# Side chains at the interface of a minibinder and a zinc-binding protein

The target was a zinc-binding protein, or possibly one domain of it, from a candidate division WOR-3 bacterium.

Target sequence: MMKSKKVKMSEEEKVVPKPSHETIIFACFGGLSNTGLCTGLASIEAVKELGLKKAGIGCLPSVPINNPTIYEKVKIAKRVITVDGCPFECARKVCEAGGIKISRSLVLTRDISMKKQSLAQDLTGTPKPILQYVDPADVEKAKRLIVQAITEAEGD

Its site combined helices, loops and a little strand, with nonpolar residues bordered by charged ones. The binder had 63 residues and faced the site with two helices.

Starting binder: SSMGLSPEMLKAYKAEMKIAEELFKEYAEKEVKKNPNGEKTKELYEAIDEFMSESYAAMEAMQ

The two are predicted to dock like this:
């Protein structure tokens, strides 16, 4: 009678279908900066608001390693948007180099006038909780920017 | 292929993925306290798990 440790693995795997999202968001998470952290926070907030059918988050490094999983997600999707924290636009450049068509390219320092601050010393020392390095007002503005870009791209 | 990445780029991506993991874990814990059994909380974990699974696969491919 016992033997309970293995039930979880096989049944959970069969319940979870392949990811299928209408929009894939590639956030830079770039650098050790508030704007980079904000790209990730705003992206997950957008997914929370829209739901997984409408939006999912893609792993940006999966693109240059040519991971079939990320390319399958992009192929299934109707559109891709990139969210970069600063004008270097790592996410846009990586996606373009990987042959991914981009419907909208967002830059937080440009599109919500967010001011970039380096967090390198704070994040390598004894930092406060990581969510405290980003102003919630900036996350809200960035989330609205992302949701608006997705909604606008639906009209393409 | 992944072999086209310089050692400096690999280090940067690994550092960014570690930060993303910590950020999403902290975010998810905060959301769970608000709505422990909400449908949005389940979707949030699913979104994070999907992202982290891809991230772990990418980090392994960059070895």
């Amino acid at each position: 009678m016992m033997k309970s440790k293995k039930v979880k693995m096989s049944e959970e795997e069969k319940v979870v279908p392949k990811p299928s999202h209408e929009t894939i968001i590639f956030a830079c998470f770039g650098g050790l900066s508030n704007t980079g952290l904000c790209t990730g926070l705003a992206s997950i907030e957008a997914v929370k608001e829209l739901g997984l059918k409408k939006a999912g988050i893609g792993c940006l490094p999966s693109v240059p390693i040519n991971n079939p999983t990320i390319y399958e997600k992009v192929k299934i999707a109707k559109r891709v948007i990139t969210v970069d924290g600063c004008p270097f636009e790592c996410a846009r450049k990586v996606c373009e180099a990987g042959g991914i068509k981009i419907s909208r390219s967002l830059v937080l320092t440009r599109d919500i006038s967010m001011k970039k601050q380096s967090l390198a010393q704070d994040l390598t020392g004894t930092p406060k909780p990581i969510l405290q390095y980003v102003d919630p007002a900036d996350v809200e503005k960035a989330k609205r920017l992302i949701v608006q870009a997705i909604t606008e791209a639906e009209g393409d | 292929s992944s072999m086209g990445l310089s050692p400096e780029m690999l280090k940067a991506y690994k550092a960014e993925m570690k930060i993303a993991e910590e950020l999403f874990k902290e975010y998810a814990e905060k959301e769970v306290k608000k709505n422990p059994n909400g449908e949005k909380t389940k979707e949030l974990y699913e979104a994070i798990d999907e992202f982290m699974s891809e991230s772990y696969a990418a980090m392994e491919a960059m070895q």

Nothing was tested in an assay: all structures and effects on binding were computed. Each variant was made from the best design so far, called the parent, and compared with it. Mutations always refer to binder residues.

## The faces of the two helices

The first variant was L5I+E26V+E54A+S55T. Loop residue L5 had touched target P64, and E26 in helix 1 had hydrogen-bonded to the backbone of target I130 and L131. In helix 2, E54 had bonded to target C59's backbone and paired with target K73, while S55 grazed C59. For this variant, binding probably deteriorated sharply. No reliable complex emerged. Valine and alanine cannot make the glutamates' hydrogen bonds, but no single mutation could be blamed.

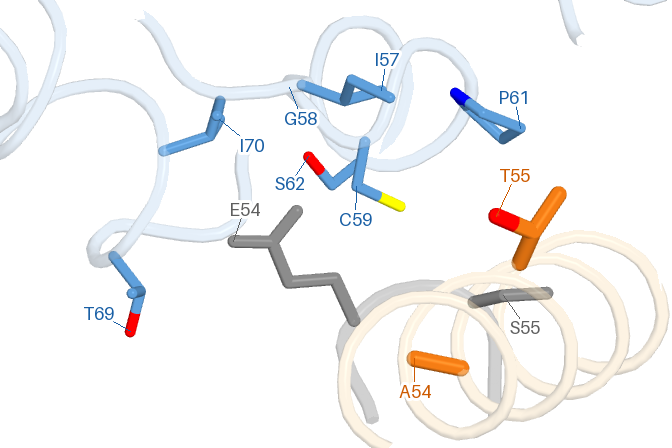
E54A and S55T near target C59, P61 and S62, with old side chains gray, new ones orange and target residues blue. Dashes in these pictures mark polar contacts in a single prediction; the text follows the consensus of the predictions, so the two can differ.

L23F enlarged a helix 1 leucine nestled among target F29, L41, I130 and L131. The prediction was much weaker affinity, with no dependable placement of the binder. The rigid ring may have been too bulky for this hydrophobic pocket.

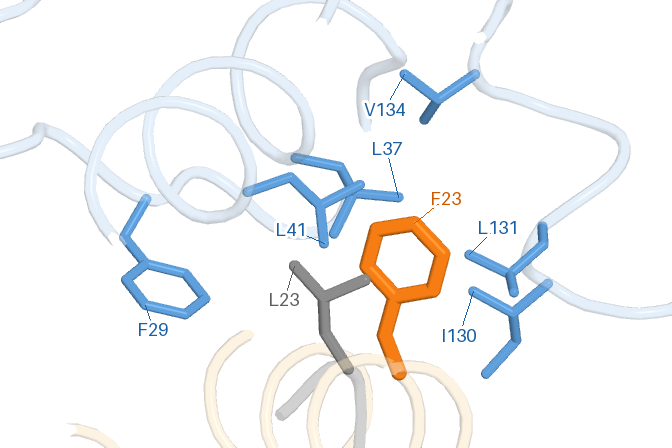
L23F among target F29, L37, L41, I130 and L131.

Next came E16L+I19Y+F24M+E43Y. E16 had bonded to target G31's backbone, I19 had touched target L32, F24 had lain against target F29, G40 and I44, and E43 had met target G51 and L52. With these mutations, predicted binding came out far weaker than the parent's, and the binder's position was uncertain. Losing a hydrogen bond or reshaping the nonpolar face could each have contributed.

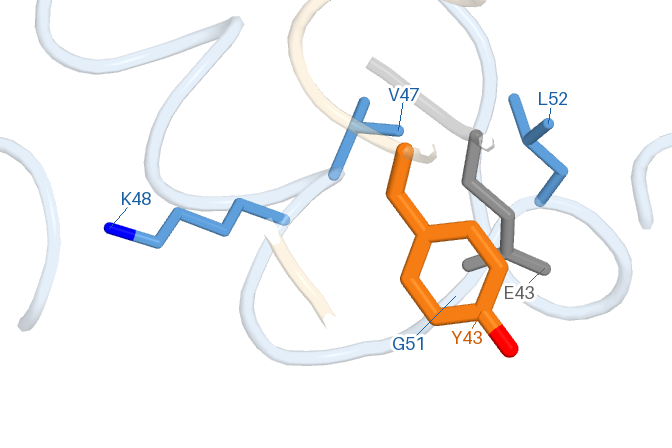
E43Y beside target V47, K48, G51 and L52.

E54S shortened the glutamate that reached target C59 and K73. In this binder, it greatly reduced modelled binding, leaving no trustworthy complex. Serine is short and neutral, so it presumably could not replace the salt bridge.

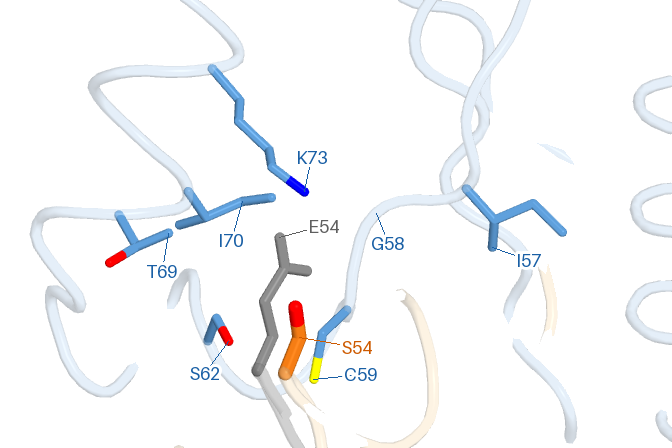
E54S near target G58, C59 and K73.

Y13F+E16M+L23D+E54Q changed Y13, which rested on target P61, along with the backbone-bonding E16, the pocket residue L23 and the salt-bridging E54. Binding probably fell steeply, and no arrangement was credible. Burying aspartate among nonpolar groups is usually costly, although the other mutations were plausible causes too.

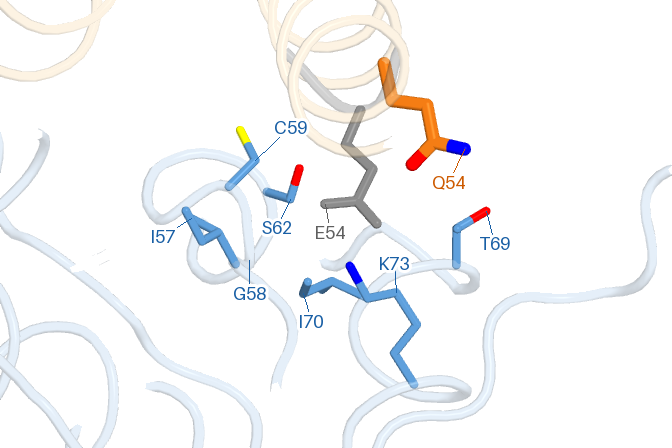
E54Q near target C59 and K73, with the variant laid onto the earlier design's pose.

L23V put a smaller side chain into the pocket lined by target F29, L41, I130 and L131. Predicted affinity dropped heavily, again without a reliable structure. Valine may have underfilled the space, and its branching next to the backbone suits helices less well.

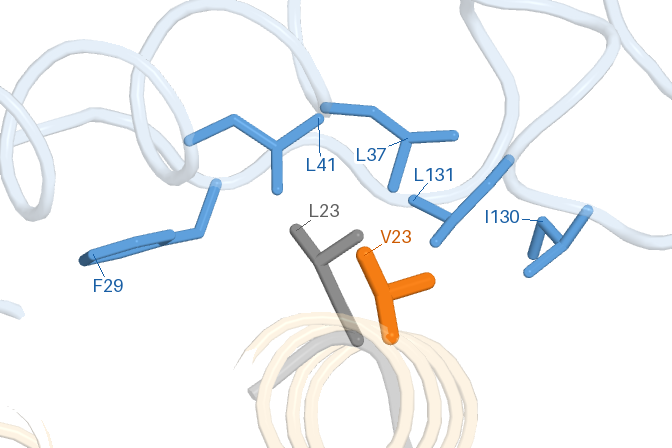
L23V facing target F29, L41, I130 and L131.

I19Y+A20D+F24L+E31G altered helix 1 alone. I19 had touched target L32, A20 and F24 had met target F29, and E31 had formed a salt bridge with target K48. Modelled binding came out far below the parent's, with no convincing complex. A charge beside F29 or a flexible glycine in the helix might explain this, but neither was tested alone.

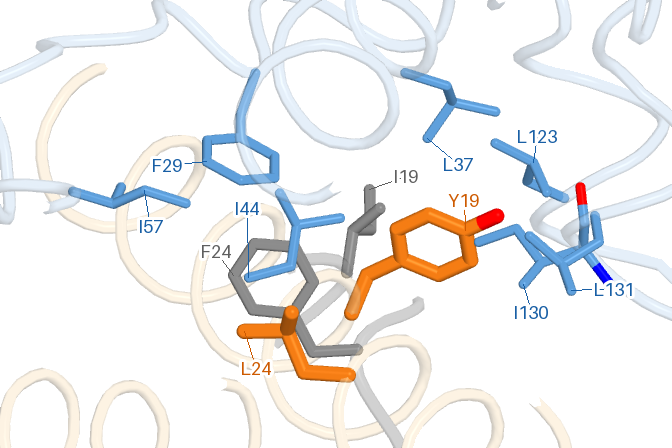
I19Y and F24L near target F29, L37 and I44, with the variant laid onto the earlier design's pose.

## The rim and the central pocket

Y13M+A15E+K30L+K40E followed. Y13 had rested on target P61, A15 had lacked a lasting contact, K30 had brushed target L131, and K40, in helix 2, had bonded to target K48's backbone. In this binder, the set boosted predicted binding, and the variant became the parent.

M13 reached target P61 and P64, E15 skimmed target L32, L30 settled against target L131, and E40 had no stable partner. Binder M17 also gained target F29, and binder M62 gained P61. Broader nonpolar contact may have helped, though the credit belonged to the whole set.

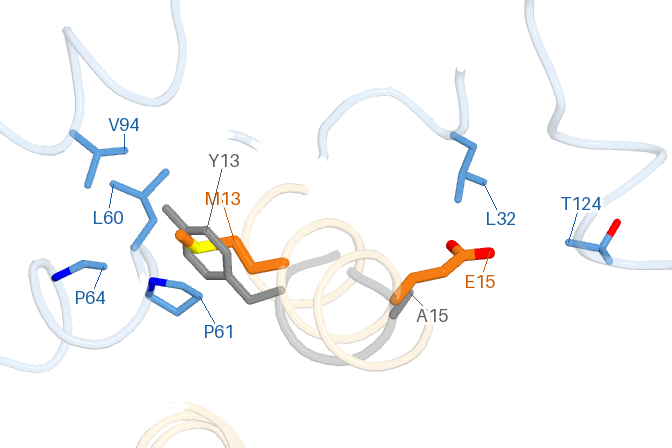
Y13M and A15E near target L32, L60, P61 and P64.

L23I swapped leucine for its isomer, at a position now touching target F29, L37, L41, I130 and L131. For this variant, binding probably deteriorated greatly. Isoleucine lost L131, binder E16 lost its bond to target G31, and both E16 and M17 left F29. Since larger, smaller and equal-sized replacements had all fared badly, the pocket seemed to need leucine's particular shape.

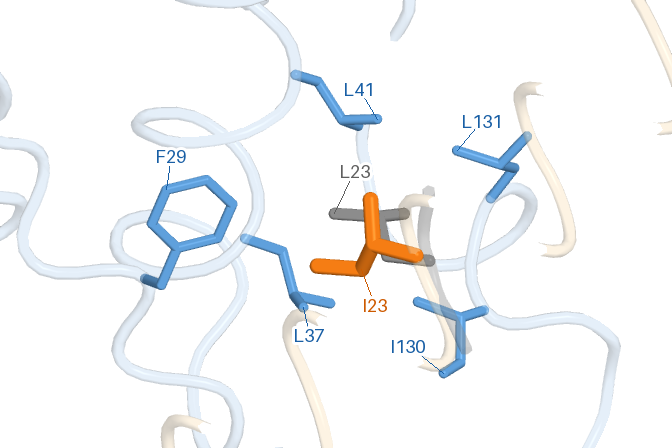
L23I among target F29, L37, L41, I130 and L131.

E31P replaced a helix 1 glutamate that paired with target K48 but also lay near the like-charged target E45. The expected effect was much weaker affinity. Proline made no lasting target contact, binder M17 lost target F29, and binder A61 lost target I65. Besides removing the salt bridge, proline lacks a backbone amide hydrogen and may have distorted the helix.

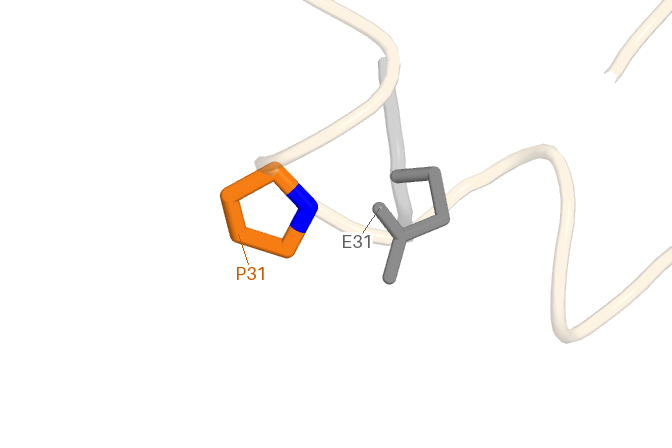
E31P, with the old binder laid onto the new pose and no target residue close enough to draw.

## Helix 2 and its neighbors

Y45L changed a helix 2 tyrosine that had no consistent contact with the target. With it, predicted binding came out stronger than the parent's, and the mutation was carried forward. Leucine made no steady contact either, and binder L23 lost target L37, so the contacts did not explain the gain. An effect on the binder's own fold was one possibility.

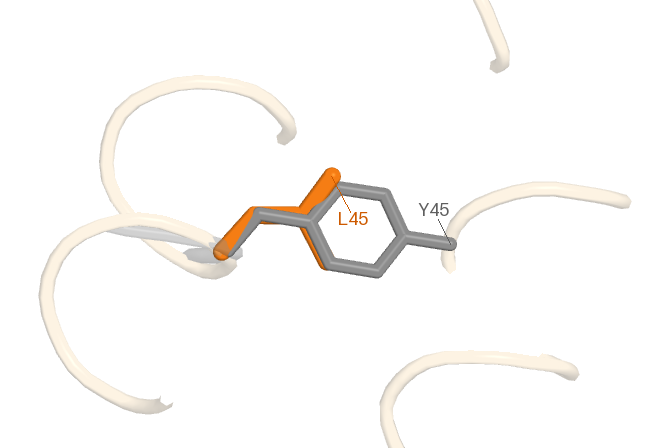
Y45L, with no target residue close enough to draw.

E54Q, now tested alone, replaced the acid that engaged target C59 and K73 with an amide. It reduced modelled binding. Glutamine touched target C59 and T69 but made neither the backbone hydrogen bond nor the salt bridge, and binder A58 lost target I65. Because the two side chains are similar in size, the charged carboxylate appeared to be what mattered.

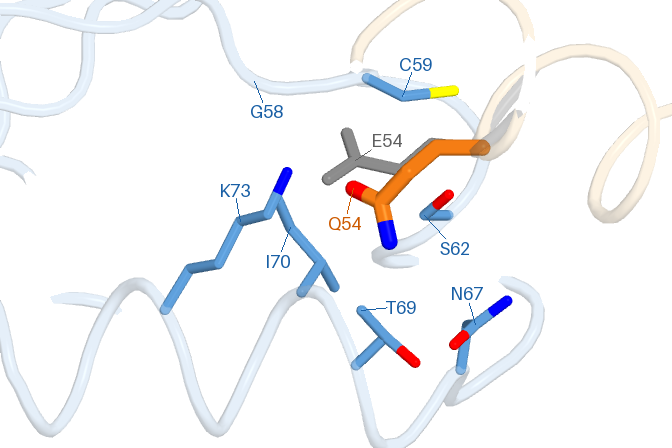
E54Q near target C59, T69 and K73.

A58F placed a ring where a helix 2 alanine had touched target P61 and I65. For this variant, binding probably improved, and it became the parent. Phenylalanine kept the same partners and likely covered more of their nonpolar surface. The gain came despite binder M13 losing target P64, L23 losing target F29, and E50 fitting less closely against target H21.

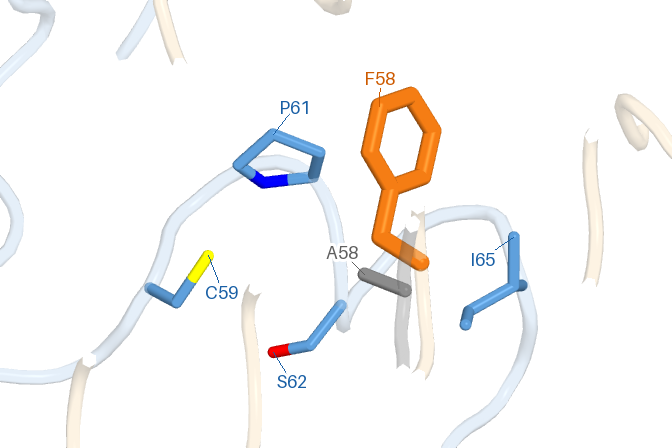
A58F beside target C59, P61, S62 and I65.

Y27F+E46V+I48A+E50L spanned both helices. Y27 had touched target I44 and hydrogen-bonded to target E45, while binder E46 and I48 had met target L52 and I44, respectively. E50 had touched target P19, bonded to H21 and paired with K73. Predicted affinity weakened drastically, and the binder could not be placed with confidence. The set removed polar bonding groups and nonpolar bulk together, so their effects could not be separated.

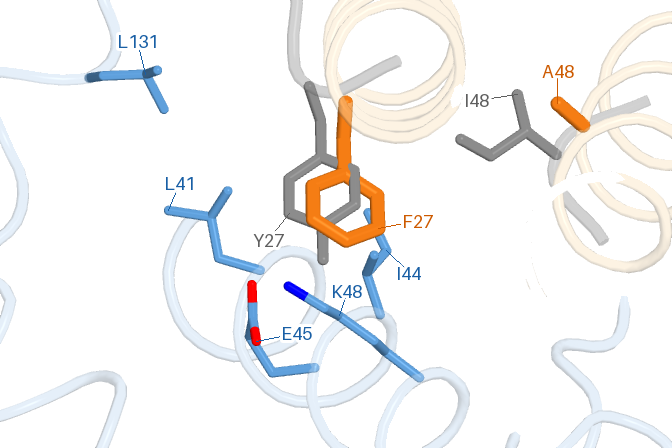
Y27F and I48A near target L41, I44, E45 and K48.

E54S was tried again on the current parent, whose glutamate still engaged target C59 and K73. Modelled binding came out far weaker. This time a structure was available: serine touched C59 but had lost both the hydrogen bond and the salt bridge. Binder E50 moved against target H21 and K73, while M13 lost target L60 and A61 lost target I65. Serine fared worse than glutamine had on an earlier parent, suggesting that reach mattered as well as charge.

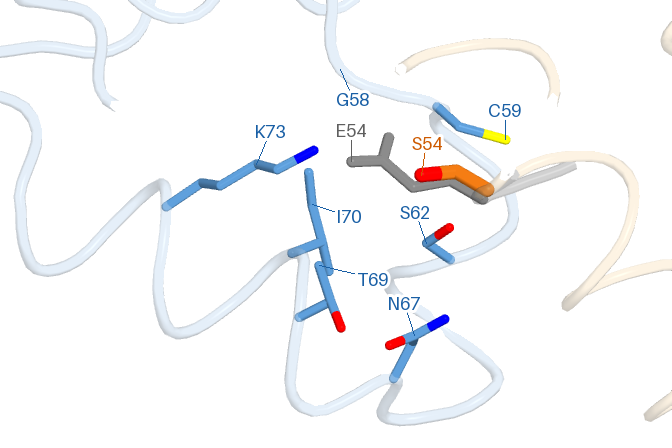
E54S near target C59, S62, T69 and K73.

## The outer contacts

E26D shortened the glutamate that lay along target P129, I130 and L131 and bonded to the backbone of the latter pair. In this binder, it did not appreciably alter predicted binding, and the parent was retained. Aspartate still touched I130 and L131 but lost P129 and the hydrogen bonds. Those bonds therefore seemed dispensable here, perhaps because water could replace them.

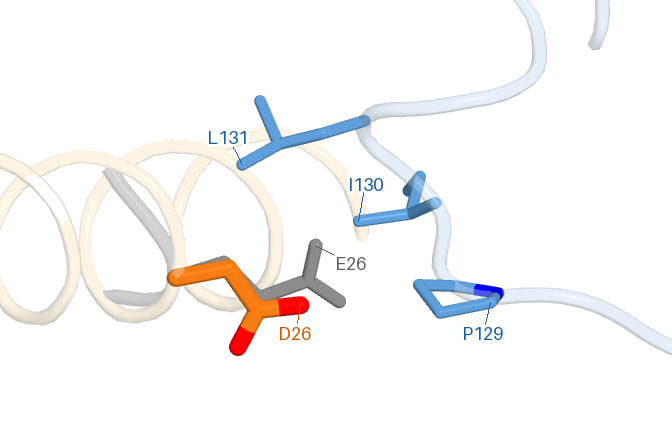
E26D beside target P129, I130 and L131.

M3Y changed a methionine in the binder's N-terminal loop that only grazed target P64. Binding probably persisted essentially unchanged, and the mutation was not kept. Tyrosine lay against target P64 and I65, but the cost of ordering a flexible end may have offset the added contact.

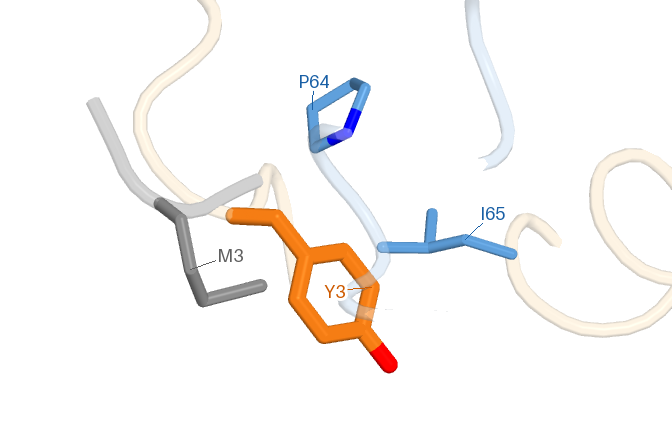
M3Y beside target P64 and I65.

## The whole interface

The best design carried Y13M+A15E+K30L+K40E+Y45L+A58F. It was predicted to bind far better than the start, with a confidently modelled interface in which binder E40 now formed a salt bridge with target K48.

Final binder: SSMGLSPEMLKAMKEEMKIAEELFKEYAELEVKKNPNGEETKELLEAIDEFMSESYAFMEAMQ

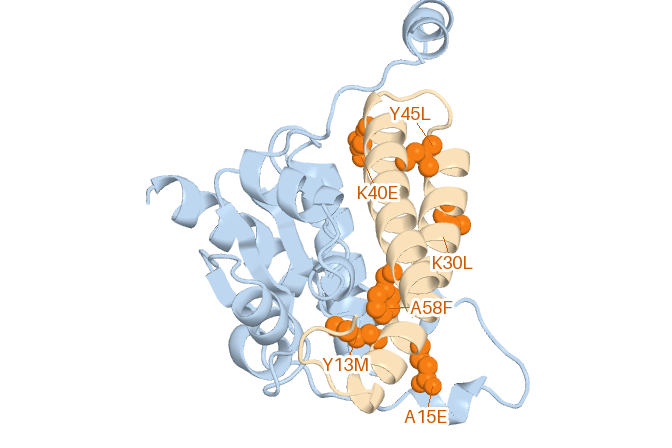
The final complex, with the target pale blue, the binder pale orange and side chains that differ from the start as orange spheres.

For this target, the predictions favored a nonpolar center with well-placed acids around it. The clearest preferences were leucine at binder position 23, among target L37, L41, I130 and L131, and glutamate at 54, reaching target C59 and K73. Phenylalanine was favored over alanine at 58, against target P61 and I65, and leucine over tyrosine at 45, away from the target.

Binder M13, F24, L30 and F51 supplied further nonpolar contact, while E16, Y27 and E50 supplied hydrogen bonds, although none was tested alone. Positions 3 and 26 tolerated the substitutions tried singly. The predictions argued against changing the size or branching at 23, removing the carboxylate at 54, or putting proline in place of the salt-bridging glutamate at 31.